Substitutions in a minibinder against a thioredoxin domain-containing protein

The target is a thioredoxin domain-containing protein.

Target sequence: MSKVIKFYSNSCAPCAAMAPVFKKVVADYSVEVEEVNISEGNGRERAIEYGVRSIPAFVVPDKNSGAHYSLSGMQTESNLRAFLDTALKGI

Starting binder: GVTVPERARVPADAEPDPDEPPSPMSVRIPFEPGEDVEAPARSVRDQIRRRFGDRVRADVRPERFPDGRQYLEIELRLNMPIRVEFTRTRPR

This is the structural model for those sequences.
Amino acid sequence: MSKVIKFYSNSCAPCAAMAPVFKKVVADYSVEVEEVNISEGNGRERAIEYGVRSIPAFVVPDKNSGAHYSLSGMQTESNLRAFLDTALKGI
Amino acid sequence: GVTVPERARVPADAEPDPDEPPSPMSVRIPFEPGEDVEAPARSVRDQIRRRFGDRVRADVRPERFPDGRQYLEIELRLNMPIRVEFTRTRPR
């Protein structure tokens, strides 16, 4: 099953605004969801691993190629769906 | 090589929002040490321009992660929902 990783923090107002949008959108996809708080645990290291430079960020790793897709910032529902439609096809 | 399939779509009724900043999307594709990344970079750049013209701003460049792994970064700035597919095939 494909995985979508959301990077966020509790002090991030855009992240809070995106949370209900992300939850609504991913319900329509067959994906494992991982949420990573960059201020806790190894969250900062995970963000560096995927080149995440700003939050909120959404990452879809492609297991076969080692590639990954990422999308960052405030997003409309339509943009998030277009991103997932693209990224979940892989490489 | 890296290809952009022709099936990528712009919805017919989509309008750019001039007050909304472009949404950056990135794909990072790892390459083996010594592999040529420059020709795929030029090819992807040309394919995106051919398919989307000026609707999509693309920045395609070779990069390295801090651990030394080489990758091709493809950063797209979109003002509307566009589905863009990338395919990697390795030379035989």

All structures and outcomes here are computed, not measured, so real binding may differ.

The first mutant changes the binder from R to F at position 83 and V to N at position 84. In this loop, R83 rests against target A82 and D85 and forms a salt bridge with D85, while the V84 backbone hydrogen bonds to target T86. The pair is predicted to be severely damaging. No reliable binding arrangement emerges. Losing the charge pair is a plausible cause, but the two effects cannot be separated.

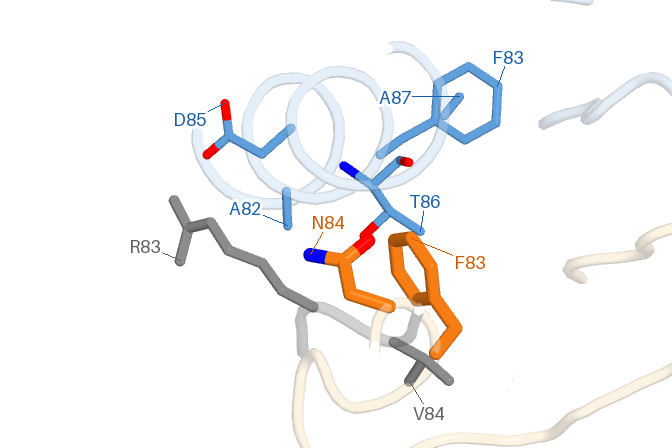
R to F at 83 and V to N at 84 are overlaid on the earlier pose near target A82, D85 and T86, with old side chains gray, new ones orange and target residues blue. The close-ups each come from a single predicted structure, whose polar contacts are dashed; the text follows the consensus of the predictions, so the two can differ.

The next mutant has only R to G at position 83, removing the side chain that reaches target A82 and D85. It is expected to reduce affinity. The binder's placement becomes uncertain, suggesting that the arginine matters in itself, although glycine may also loosen the loop.

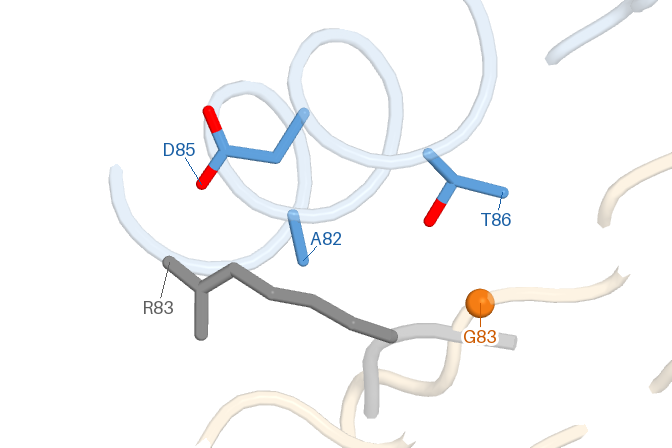
R to G at 83 is shown with target A82, D85 and T86.

R to E at position 28 comes with R to K at position 61. R28, in the binder's first strand, hydrogen bonds to the backbone of target Y50 and G51, lies against G51 and H68, and pairs with the H68 backbone. Both it and R61, in the second strand, sit near positively charged target R53. This mutant is far inferior by the score. It has no dependable pose, so any benefit from placing an acid near target R53 is evidently not enough.

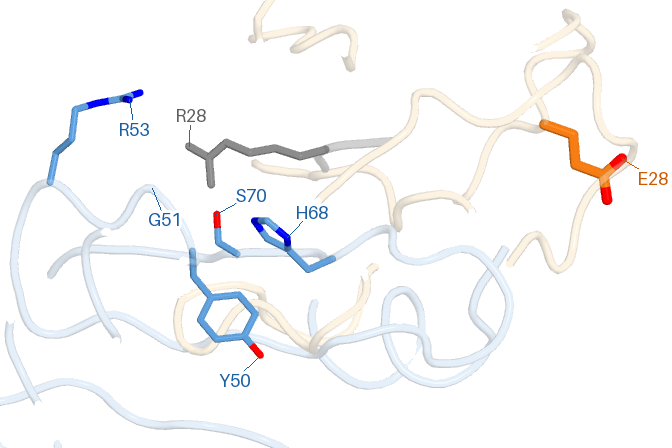
R to E at 28 is overlaid on the earlier pose near target Y50, G51, R53 and H68.

R to E at position 83 reverses the charge that pairs with target D85. This is predicted to destabilize the complex. The new contacts are uncertain, but two neighboring acids would probably repel where there was attraction.

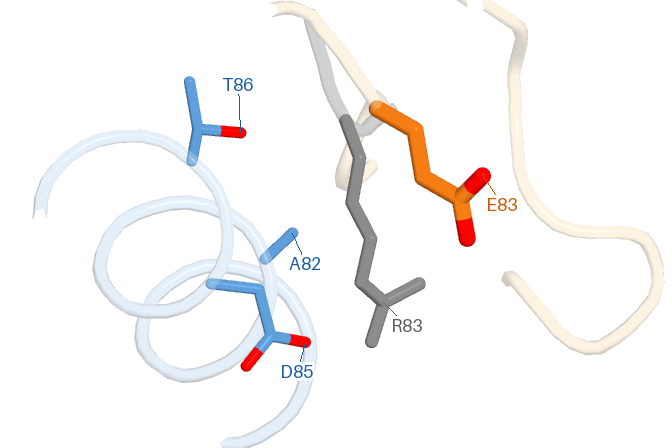
R to E at 83 is overlaid on the earlier pose beside target A82, D85 and T86.

Next come P to V at position 24 and L to A at position 78. P24, in the first strand, only grazes target S70, L71 and S72, and L78, in the third, has no consistent target contact. The pair is predicted to be advantageous and becomes the running best. V24 makes a backbone hydrogen bond with target S72, while A78 stays out of the interface. Proline lacks an amide hydrogen and fits strands poorly, so valine plausibly extends the strand pairing, though neither substitution is tested alone. Elsewhere, binder S23 loses its hydrogen bond to target Q75, binder E73 loses its salt bridge to target R53, and binder R28 is no longer near that arginine.

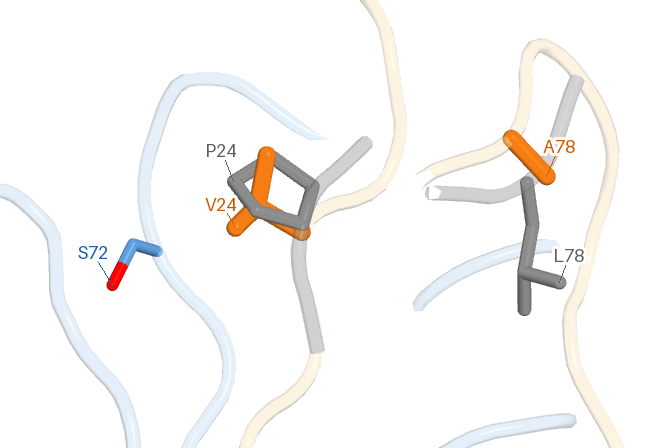
P to V at 24 and L to A at 78 are shown with target S72.

On that background, P to L at position 30 is paired with I to W at position 82. P30 sits against target G66 and A67, and loop residue I82 lightly brushes target A82, F83 and T86. The mutant is expected to reduce affinity sharply. It cannot be placed with confidence. The larger side chains may not fit, or the proline may help shape the strand.

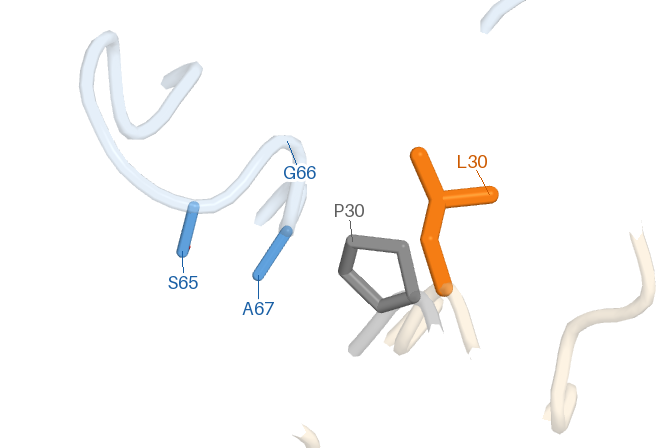
P to L at 30 is shown with target S65, G66 and A67.

E to P at position 20 and V to A at position 84 alter loop residues that, in the running best, just reach target T76 and T86, respectively. The result is inferior by the score. P20 has no lasting contact, and A84 skims target Y69 and T86. These small contact changes do not explain the decline.

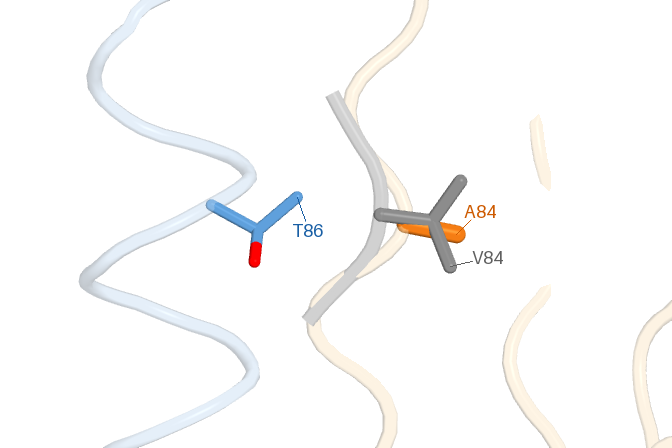
V to A at 84 is shown with target T86.

D to S at position 13 and M to Y at position 80 also affect loops, where D13 grazes target S78 and M80 grazes target N79. They are predicted to be tolerated, with no clear gain, and are not kept. S13 makes no regular contact, Y80 remains marginal at target N79, and binder F86 loses its packing against target Y69. Both substituted positions appear peripheral.

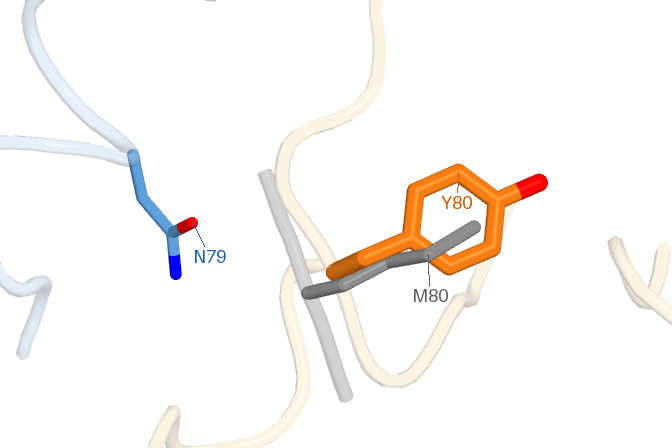
M to Y at 80 is shown with target N79.

R to L at position 28 is combined with R to Q at position 83. R28 now lies against target H68 and pairs with its backbone, while R83 still meets target A82 and D85. The combination is predicted to be strongly damaging. L28 keeps both interactions, whereas Q83 keeps the packing but loses the salt bridge. Binder I29 and P81 also lose their packing against target I91 and S78, though binder E73 regains target R53. The missing charge at 83 is the likelier cause, given the single substitutions there.

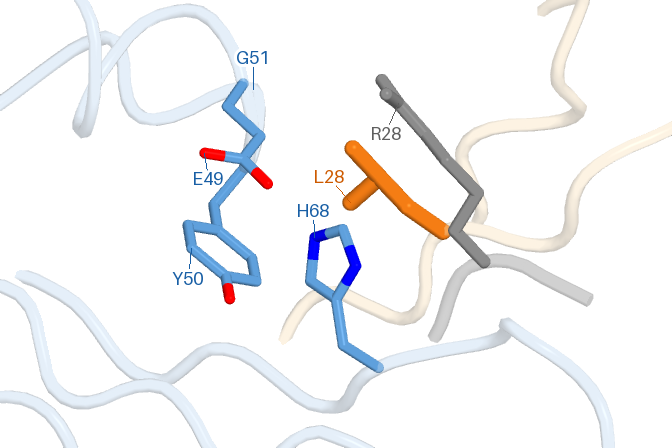
R to L at 28 is shown with target E49, Y50, G51 and H68.

Another mutant has S to T at position 26 and F to I at position 86. S26 pairs with the backbone of target S70, and loop residue F86 leans on target Y69. It is expected to reduce affinity. T26 preserves the backbone bond, but I86 hardly reaches the tyrosine. Lost aromatic packing may be responsible, although a cost from threonine cannot be excluded.

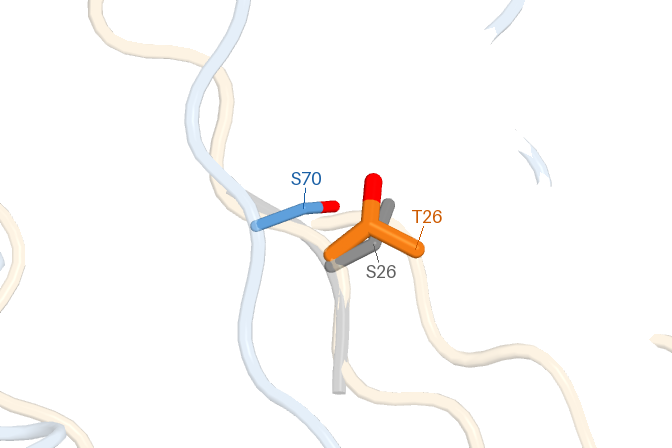
S to T at 26 is shown with target S70.

E to F at position 20 and R to W at position 83 replace a faint contact with target T76 and the contacts with target A82 and D85. They are predicted to destabilize the complex greatly. F20 finds no stable partner, and W83 covers target A82 without a salt bridge. Binder P81 and E85 lose their packing against target S78 and K89, and binder R77 approaches like-charged target R53. Bulk seems a poor replacement for charge at 83.

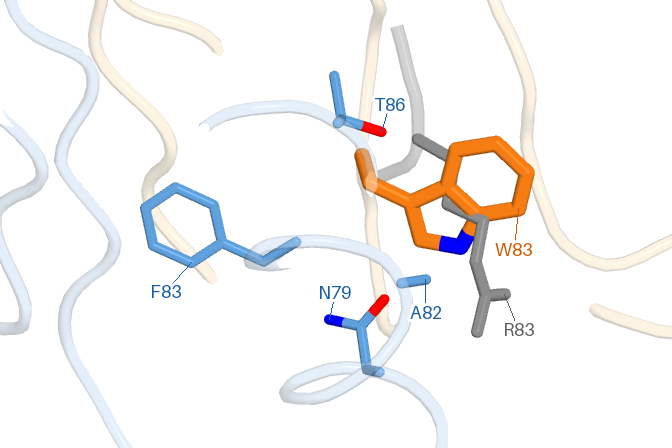
R to W at 83 is shown near target N79, A82, F83 and T86, with the old binder overlaid on the new pose.

R to Q at position 28 and R to Y at position 83 exchange the arginines facing target H68 and D85 for neutral residues. This mutant is far inferior by the score. No trustworthy pose results, which fits a need for the salt bridge without isolating it.

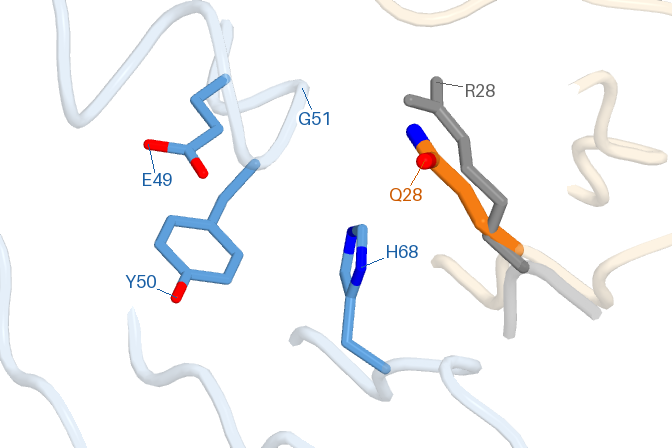
R to Q at 28 is shown with target E49, Y50, G51 and H68.

R to T at position 28, on its own, changes the partner of target H68. It is predicted to be tolerated, and the running best stays as it is. T28 keeps the backbone bond and packing, binder E73 regains target R53, and binder F86 slips off target Y69. Arginine thus seems dispensable here, which points toward position 83 in the mutants that changed both.

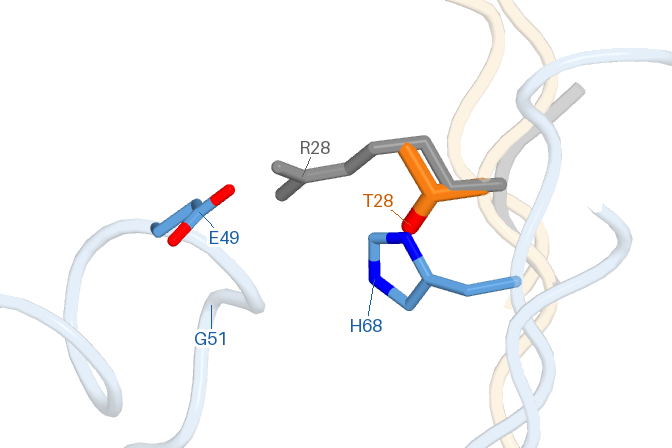
R to T at 28 is shown with target E49, G51 and H68.

V to N at position 27 changes a first-strand residue that nestles against target Y69. It is predicted to be highly damaging. The binder has no well-defined placement. Asparagine is similar in size but polar and less suited to a strand, so it probably compromises both nonpolar packing and backbone pairing.

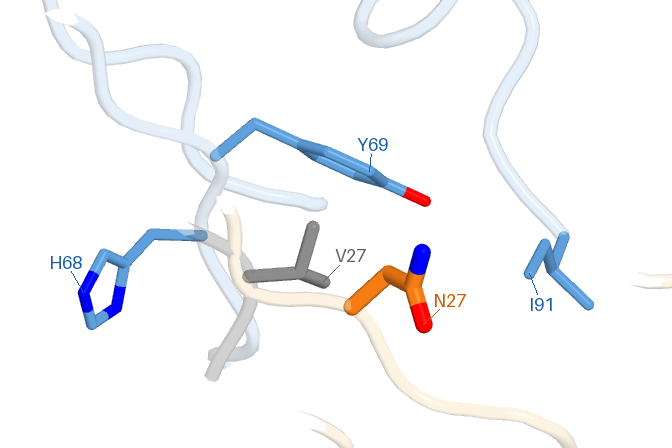
V to N at 27 is shown with target H68, Y69 and I91.

M to D at position 25 comes with R to L at position 28. M25 lies against target Y69 and F83, and R28 against target H68. The pair is expected to reduce affinity greatly. There is no reliable pose to inspect, but aspartate is the main suspect: burying a charge against aromatic rings is costly, and position 28 has accepted threonine.

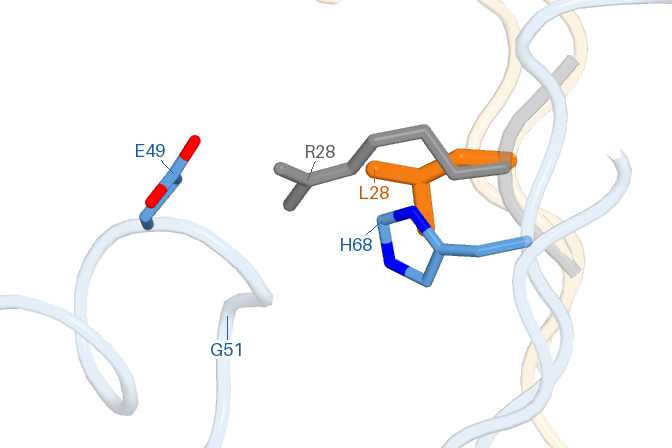
R to L at 28 is overlaid on the earlier pose near target E49, G51 and H68.

E to L at position 20 is paired with S to A at position 23. E20 grazes target T76, and S23, in the first strand, lightly touches target L71, Q75 and N79. The pair is expected to enhance affinity, and both substitutions join the running best. L20 settles against target T76 and A23 against target N79, while the backbone of binder P22 gains a hydrogen bond to target Q75. Binder E85 and F86 lose their packing against target K89 and Y69. Nonpolar side chains may seat this end of the strand more closely, though the credit cannot be divided.

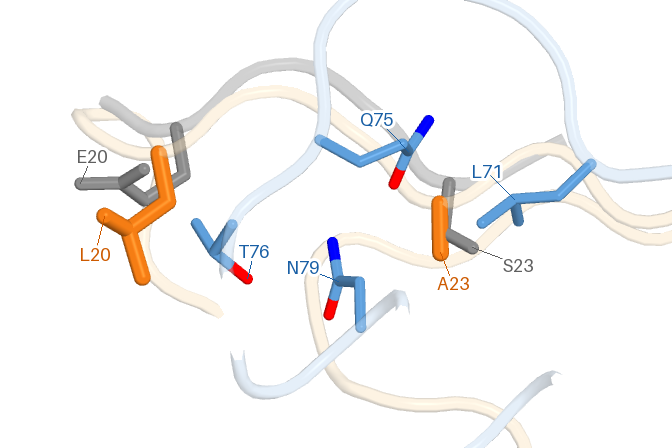
S to A at 23 and E to L at 20 are shown with target L71, Q75, T76 and N79.

E to V at position 6 changes a loop residue with no persistent target contact. It is predicted to stabilize the complex and is carried forward. V6 also stays off the target, yet binder F86 returns to target Y69, and binder R88 rests against target S65 and hydrogen bonds to its backbone. Binder L20 and P21 lose their packing against target T76 and M74. The effect is presumably indirect, since no contact at position 6 explains it.

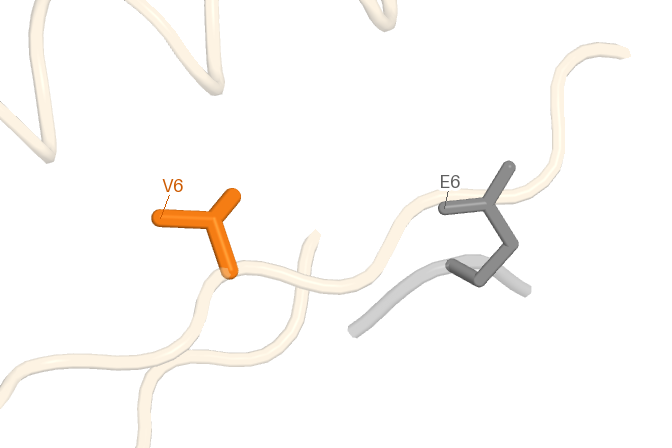
E to V at 6 is shown with the old binder overlaid on the new pose and no target residue near enough to draw.

V to G at position 27 removes the side chain lying against target Y69. It is predicted to destabilize the complex severely. As with asparagine, no convincing pose remains, suggesting that this site needs a nonpolar, strand-forming residue.

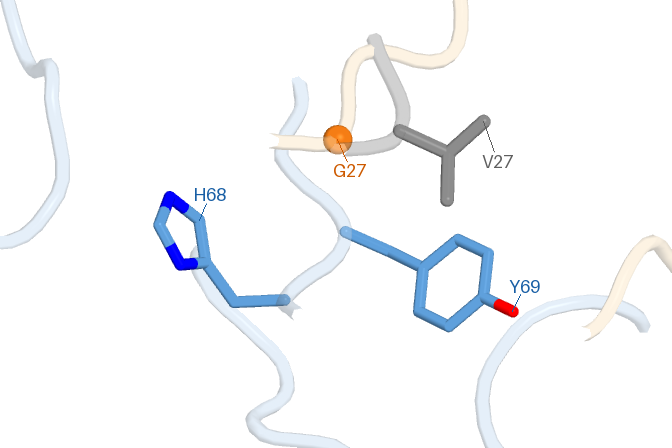
V to G at 27 is shown with target H68 and Y69.

The best design overall carries E to V at position 6, E to L at position 20, S to A at position 23, P to V at position 24 and L to A at position 78. It is far superior to the start by the score, and its interface is predicted with confidence.

Final binder: GVTVPVRARVPADAEPDPDLPPAVMSVRIPFEPGEDVEAPARSVRDQIRRRFGDRVRADVRPERFPDGRQYLEIELRANMPIRVEFTRTRPR

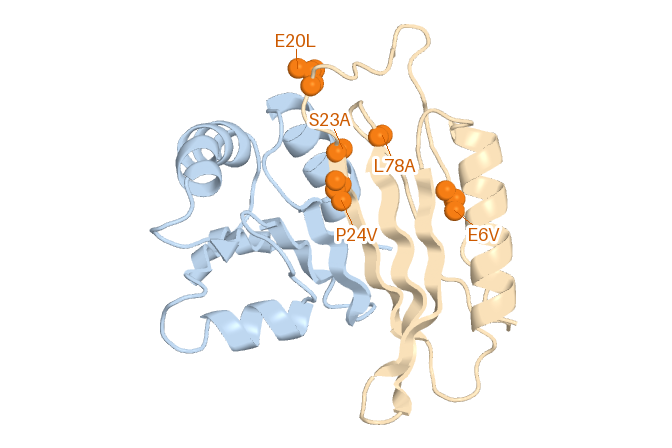
The final complex has the target in pale blue, the binder in pale orange and the side chains that differ from the start as orange spheres.

The predictions favor a binder strand whose backbone at positions 24, 26 and 28 pairs with target S72, S70 and H68. Valine appears preferable to proline at 24, and either arginine or threonine serves at 28. Nonpolar side chains support this pairing, with M25 on target F83 and T86, V27 and aromatic F86 on target Y69, and I29 on target I91. Against the target helix, the predictions favor arginine at 83 for its salt bridge to target D85, with backbone bonds from binder 82 and 84 to target T86. Alanine at 23 with leucine at 20 is also favored, as is valine at 6. The substitutions to avoid are neutral or acidic residues at 83 and asparagine or glycine at 27. On the weaker evidence of paired substitutions, the predictions also disfavor an acid at 25, extra bulk at 30 and 82, and loss of the ring at 86.